# Engineering a nanobody against a RelE/ParE family toxin

The target is a bacterial toxin of the RelE/ParE family, part of a type II toxin-antitoxin system. The site considered here spans a β-strand near its N-terminus and the helices that follow.

Target sequence: MTPRYRVEFTRSARKEFERLPAKFRSKVIEALTLLSVNPYSELLQIKKLRGEEHLFRVRLRDHRVVYEIRDKTLVVTVIKIGHRREVYRR

The binder is a nanobody, numbered sequentially along its chain rather than by an antibody convention.

Starting sequence: QVQLVESGGGLVQAGDSLRLSCAASGLTLSSYTVGWFRQAPGREREFVASIVRTVIITYGTDSVKGRFAISRDNAKNTMYLQMNSLKPEDTAVYYCAAQRDAGISGGYEYWGQGTQVTVSS

All structures and binding effects described here are computed predictions, not experimental measurements.

In the starting model, the binder's CDR2 loop lies against target Val7, Phe9, Ile29, Leu32 and Thr33, while CDR3 meets target Arg14, Phe17, Glu18 and Arg25. Binder Asp62, Lys65 and Asp101 form salt bridges with target Arg11, Glu8 and Arg25, respectively. Each mutant is built from, and compared with, the best design so far, called the incumbent. Substitutions are always in the binder.

## 1. A102V

Ala102, in CDR3, grazes target Phe17, Arg25 and Ile29. The A102V mutant is predicted to keep about the same affinity. Valine packs against target Arg25, Ser26 and Ile29, so there appears to be room here, but filling it with hydrocarbon earns little. The starting design remains the incumbent.

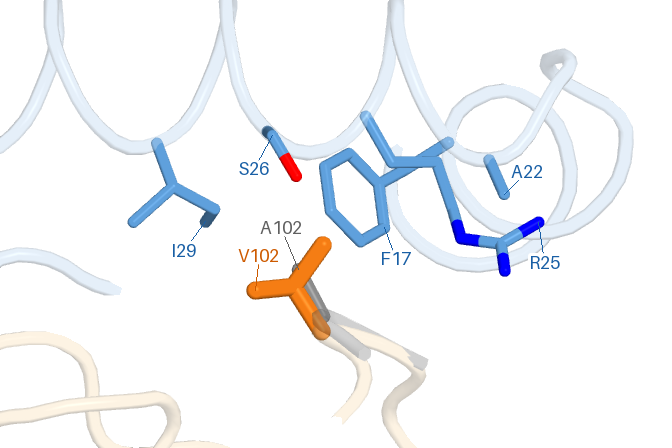
A102V near target Phe17, Arg25, Ser26 and Ile29, with the old side chain in gray, the new one in orange and target residues in blue. Throughout, dashed lines are the polar contacts of just the one model drawn; the description keeps to bonds found in a majority of the models.

## 2. I57V/S105I

Ile57, in CDR2, lightly touches target Val7 and Glu8, and Ser105, in CDR3, hydrogen-bonds to target Glu18 through both side chain and backbone. When modeled, I57V/S105I appears to impair binding. No reliable pose emerges, so neither the shortened side chain nor the replaced hydroxyl can be singled out. Both substitutions are dropped.

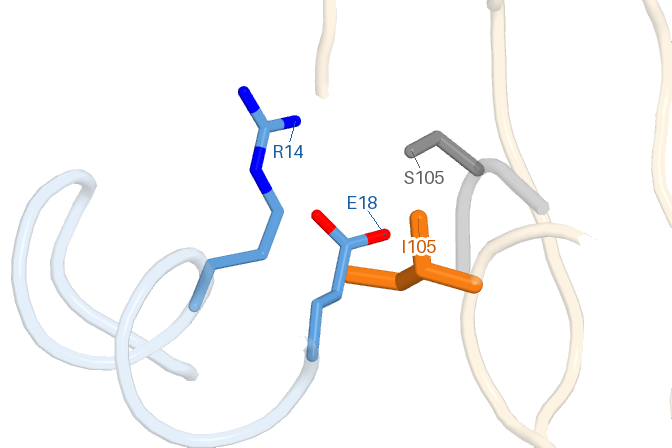
S105I, laid onto the incumbent's pose, beside target Arg14 and Glu18.

## 3. A102Q

This mutant puts a long, polar side chain in place of Ala102, at the edge of target Phe17, Arg25 and Ile29. Predicted binding after A102Q is about the same. Glutamine rests on target Ser26 and Ile29, and binder Thr58 picks up contact with target Arg14, but the extra packing brings no clear benefit. Alanine stays.

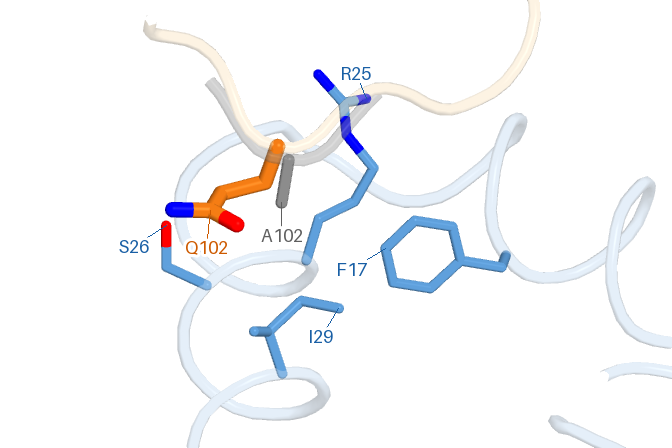
A102Q with target Phe17, Arg25, Ser26 and Ile29.

## 4. V55I

Val55, in CDR2, packs against target Thr33. The point to note about V55I is that it leaves the predicted interaction essentially alone. Isoleucine keeps that contact and reaches target Pro3, suggesting that a slightly larger branched hydrophobe fits without adding much. The incumbent stands.

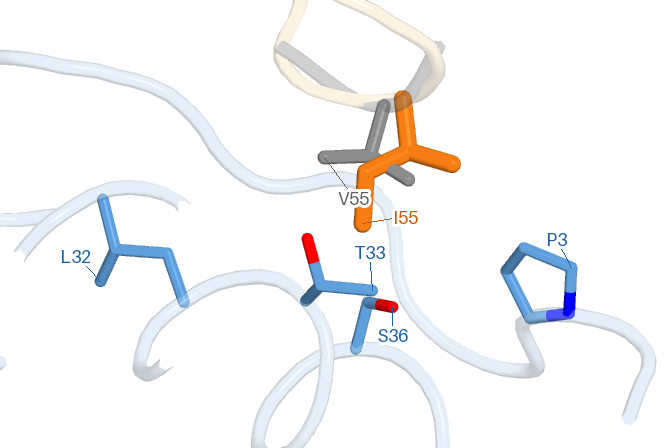
V55I among target Pro3, Leu32, Thr33 and Ser36.

## 5. L29F/S31K

Leu29 and Ser31 lie in the binder's CDR1 and make no steady contact with the toxin. The L29F/S31K mutant's computed binding parallels the incumbent's. Neither the new ring nor the new charge engages the target, which probably explains the indifference. The pair is not kept.

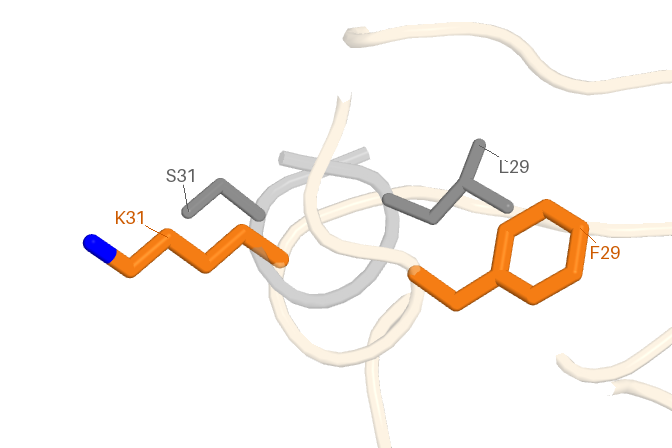
L29F/S31K, with no target residue close enough to be drawn.

## 6. G103A

Gly103, in CDR3, just brushes target Arg25. The G103A mutant is expected to retain its affinity. Alanine makes only glancing contact with target Phe17 and Arg25. The loop seems to tolerate a methyl group without profiting from it, and glycine stays.

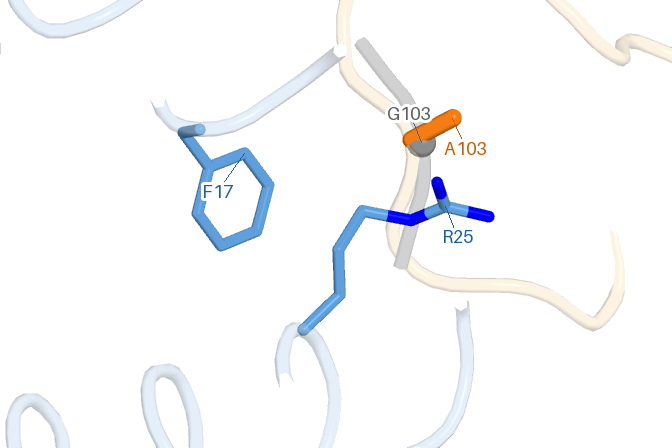
G103A near target Phe17 and Arg25.

## 7. R53K

Arg53, in CDR2, hydrogen-bonds to target Ser26 and packs against target Ile29. In the model, R53K appears to leave binding largely unaffected. Lysine loses the hydrogen bond but keeps the packing, which suggests that the bond contributes little. Arginine is retained.

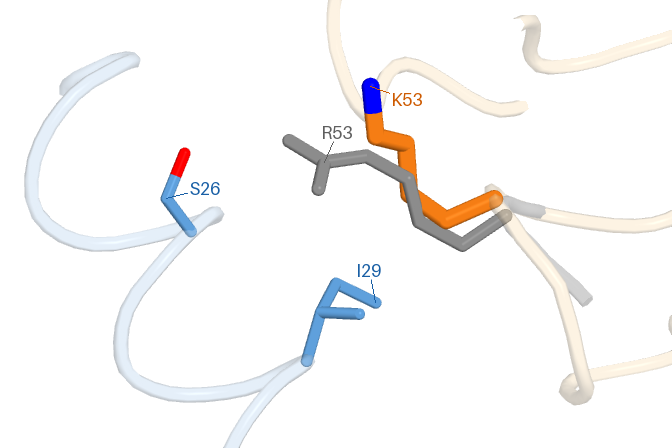
R53K beside target Ser26 and Ile29.

## 8. Y59M/I104L

Tyr59, in CDR2, makes only slight contact with target Arg14, while Ile104, in CDR3, packs against target Arg14, Phe17 and Glu18. Predicted binding after Y59M/I104L is stronger, and this mutant becomes the incumbent.

Leucine trades contact with target Glu18 for target Phe9, a more suitable partner for a hydrophobe. Methionine lightly touches target Glu8, Phe9 and Arg14. CDR2 also resettles: binder Ile56 gives up its packing on target Val7, Phe9 and Ile29 for a backbone hydrogen bond with Val7, while binder Val55 and Ile57 take up packing on target Val7 and Phe9, respectively. The gain may come from this beginning of strand pairing, but the credit cannot be divided between the substitutions.

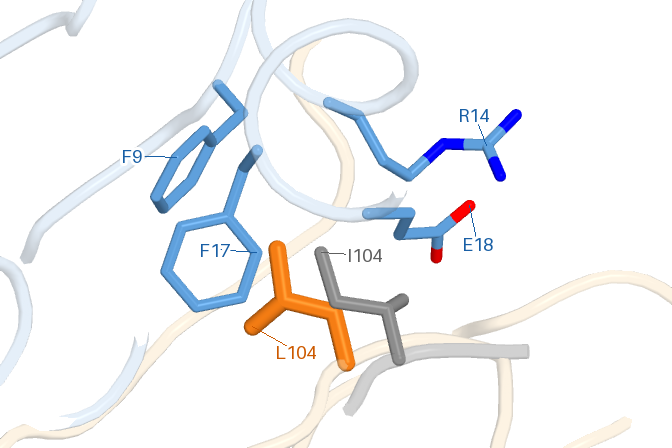
I104L among target Phe9, Arg14, Phe17 and Glu18.

## 9. I56Y

Ile56 now holds target Val7 through its backbone. What matters about I56Y is that it strengthens the predicted interaction. Tyrosine preserves that bond and packs against target Pro3 and Arg6, whose ring and long side chain suit a flat aromatic partner.

Elsewhere, binder Thr58 forms a backbone hydrogen bond with target Phe9, binder Met59 settles onto target Arg14, and binder Ile70 makes a backbone hydrogen bond to target Arg6. The ring plausibly steadies CDR2 along the target strand. I56Y joins the incumbent.

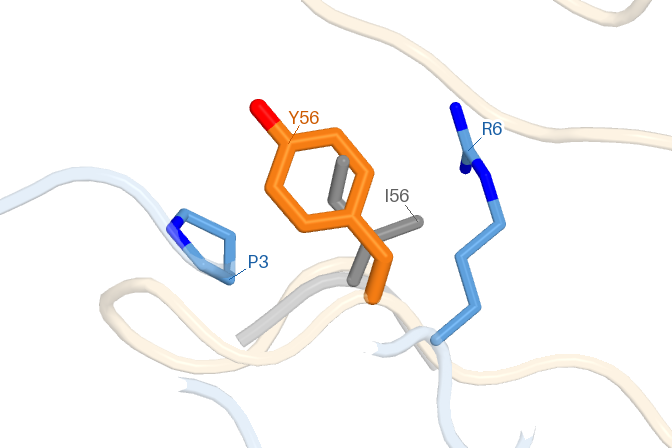
I56Y with target Pro3 and Arg6.

## 10. M59Y

Met59 packs against target Arg14, and this substitution restores the original tyrosine. The M59Y mutant's predicted binding falls far below the incumbent's. Tyrosine only skims target Arg6 and Arg14, and the pose shifts. Binder Tyr56 leaves target Pro3 for Val7, Ile29 and Leu32, while binder Val55 loses target Val7 and Leu32. The incumbent's arrangement seems to accommodate a flexible methionine much better than a rigid ring, so Met59 stays.

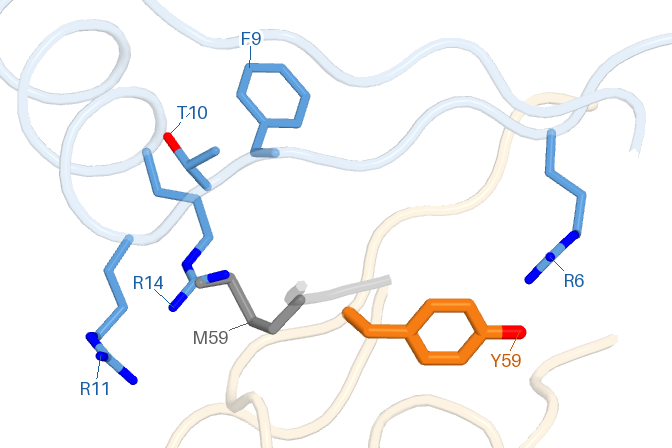
M59Y near target Arg6, Phe9, Arg11 and Arg14.

## 11. I57L

Ile57 packs against target Val7 and Phe9. The I57L mutant is predicted to lose much of its affinity. Leucine touches the same residues, yet the backbone hydrogen bonds from binder Thr58 to target Phe9 and from binder Ile70 to target Arg6 disappear. Isoleucine branches at its β-carbon and favors an extended backbone, so its shape may hold the strand pairing in a way its isomer cannot. Ile57 is retained.

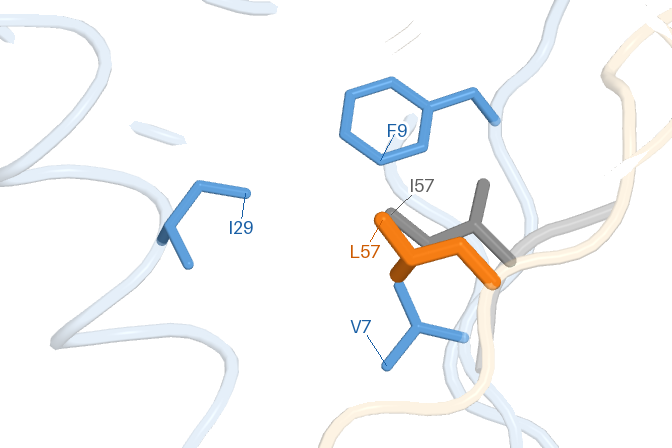
I57L with target Val7, Phe9 and Ile29.

## 12. A102E

In the incumbent, Ala102 makes a backbone hydrogen bond to target Arg25. Modeling A102E suggests that it enhances binding. Glutamate keeps that bond and both packs against and hydrogen-bonds to target Ser26.

A carboxylate is a strong hydrogen-bond acceptor, and the neighboring arginine may favor its charge, although no salt bridge is seen. Valine and glutamine offered packing without the bond to Ser26, but they were tested in the starting design, so the comparison is imperfect. A102E is carried forward.

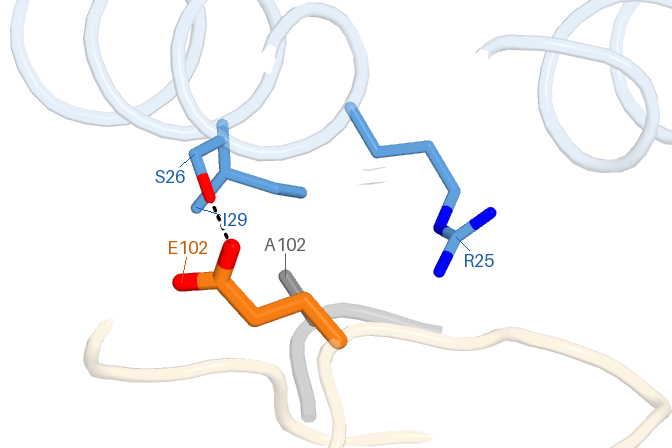
A102E beside target Arg25, Ser26 and Ile29.

## 13. T58A/S105Y

Thr58 pairs its backbone with target Val7 and Phe9. Ser105 hydrogen-bonds to target Arg14 and Glu18 and packs against the former. Computed binding after T58A/S105Y is much weaker.

Alanine keeps only the bond to target Val7. Tyrosine packs against target Arg14 and Glu18 and retains the backbone bond to Glu18, but loses serine's side-chain bonds. Binder Gly60 also loses its backbone bond with target Phe9, and binder Tyr56 and Met59 lose target Pro3 and Arg14, respectively. The strand pairing appears to fray, though either substitution could be responsible. Both are discarded.

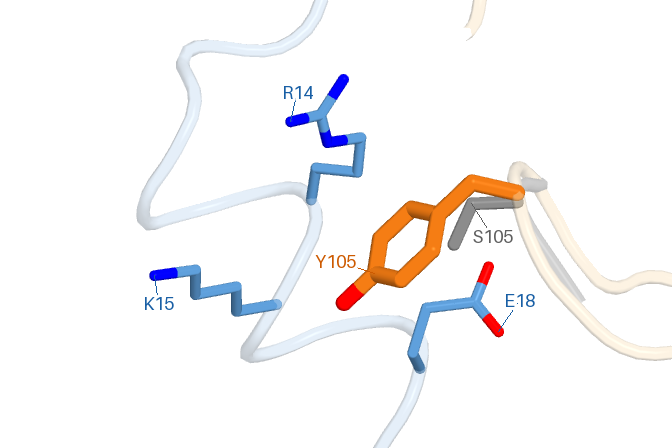
S105Y near target Arg14, Lys15 and Glu18.

## 14. T58N

Here Thr58, paired with target Val7 and Phe9, is changed alone. The notable feature of T58N is that it greatly weakens the predicted interaction. The backbone bonds survive, binder Met59 loses its packing on target Phe9, and binder Tyr56 gains contact with target Arg6. These modest changes do not explain so large a loss. One possibility is that β-branched threonine supports a strand better than asparagine does. Thr58 stays.

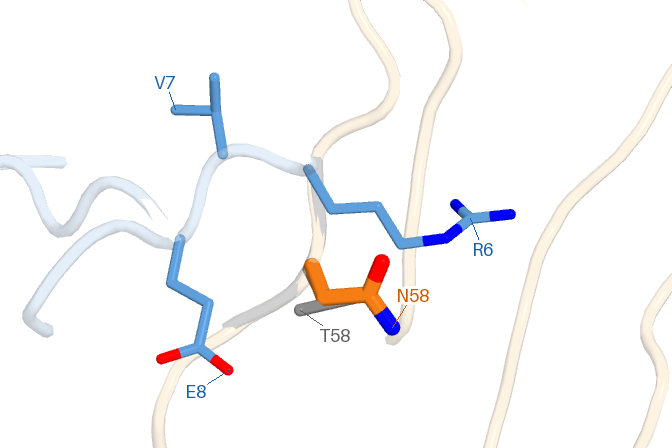
T58N alongside target Arg6, Val7 and Glu8.

## 15. V52L

Val52, in CDR2, packs against target Ile29. The V52L mutant is predicted to underperform the incumbent in binding. Leucine reaches target Phe17 as well, but binder Glu102 loses its hydrogen bond and packing with target Ser26. The larger side chain may nudge CDR3 out of place, so that one new contact costs more useful ones. Valine is retained.

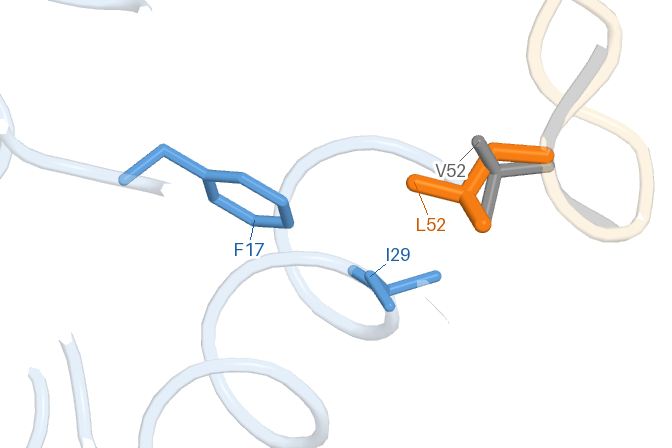
V52L with target Phe17 and Ile29.

## 16. T58I/L104K

Thr58 lies backbone to backbone with target Val7 and Phe9, and Leu104 packs against target Phe9, Arg14 and Phe17. The T58I/L104K mutant suffers a large predicted loss of affinity, and the model finds no dependable pose. Lysine would bring a positive charge among aromatic rings and beside an arginine, which is plausibly costly. Isoleucine, though β-branched, lacks threonine's hydroxyl and may also contribute. Neither is kept.

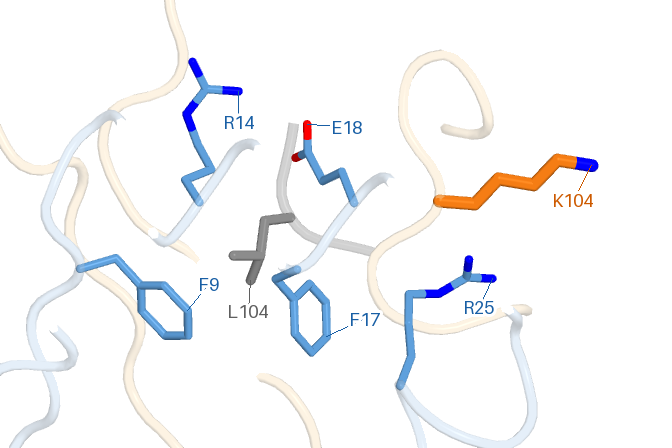
L104K, laid onto the incumbent's pose, among target Phe9, Arg14, Phe17, Glu18 and Arg25.

## 17. S105A

This substitution removes the Ser105 hydroxyl, which hydrogen-bonds to target Arg14 and Glu18. When modeled, S105A appears to make little difference to binding. Alanine still packs against target Arg14 and keeps the backbone bond to Glu18. The hydroxyl therefore seems dispensable, and its removal alone is unlikely to explain the losses in mutants 2 and 13. The incumbent keeps serine.

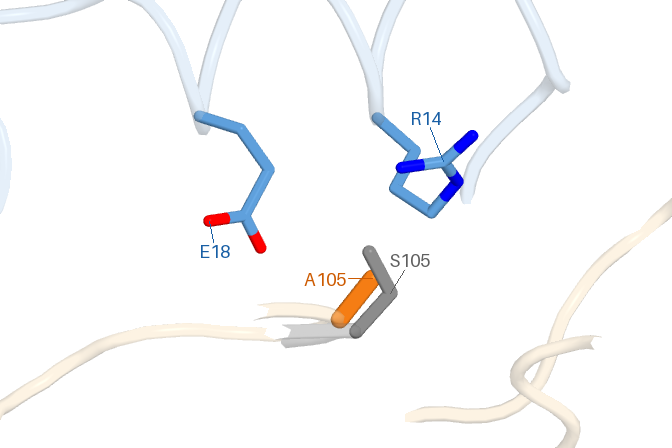
S105A beside target Arg14 and Glu18.

## 18. V55T

Val55 now packs against target Val7, Leu32 and Thr33. Predicted binding after V55T is far weaker, and no trustworthy pose is found. Threonine has nearly the shape of valine but replaces a methyl with a hydroxyl, which is probably costly to bury in this largely nonpolar patch. The earlier tolerance of isoleucine fits that reading. Val55 stays.

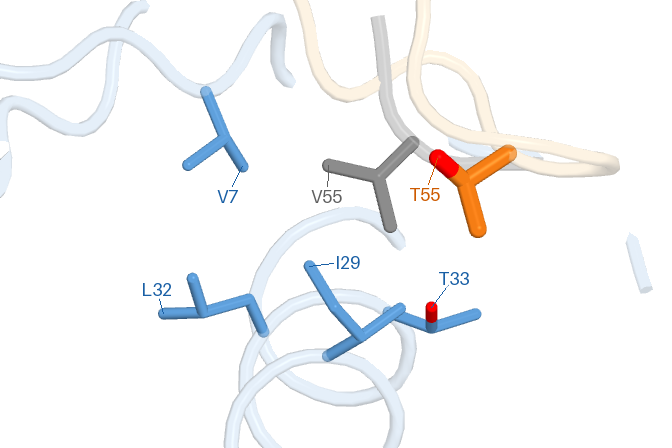
V55T among target Val7, Ile29, Leu32 and Thr33.

## The resulting design

The best design is mutant 12, which carries I56Y/Y59M/A102E/I104L. It is predicted to bind far better than the starting nanobody, and its interface is modeled with confidence.

Final sequence: QVQLVESGGGLVQAGDSLRLSCAASGLTLSSYTVGWFRQAPGREREFVASIVRTVYITMGTDSVKGRFAISRDNAKNTMYLQMNSLKPEDTAVYYCAAQRDEGLSGGYEYWGQGTQVTVSS

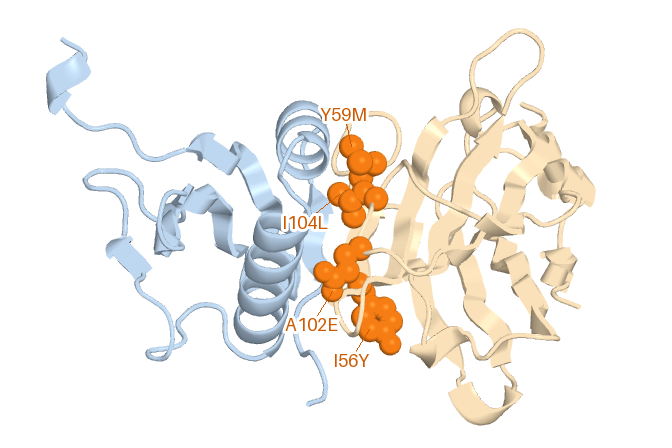
The final complex, with the target in pale blue, the binder in pale orange and side chains that differ from the start as orange spheres.

## What the target wants from a binder

The predictions favor a binder that pairs with the toxin's strand, with the backbones of binder Tyr56, Thr58 and Gly60 bonded to target Val7 and Phe9. Along this stretch they favor a branched hydrophobe at binder position 55, an aromatic ring at 56 against target Pro3, isoleucine at 57, threonine at 58, and flexible methionine at 59 against target Phe9 and Arg14.

On the helices, they favor a compact valine at binder position 52 against target Ile29 and a glutamate at 102 that hydrogen-bonds to target Ser26. Leucine at 104 fits among target Phe9, Arg14 and Phe17, although it was never tested alone. At 105, either serine or alanine preserves the backbone bond to target Glu18. The starting salt bridges are absent from the final model, which suggests that packing and hydrogen bonds carry this interface.

The predictions argue against extra bulk at binder position 52, a polar group at 55, leucine at 57, asparagine at 58 and tyrosine at 59. Large residues at 105 and lysine at 104 are also suspect, but were tried only alongside other substitutions. Above all, the models suggest that an added contact is worth little unless the strand pairing and the neighboring contacts survive it.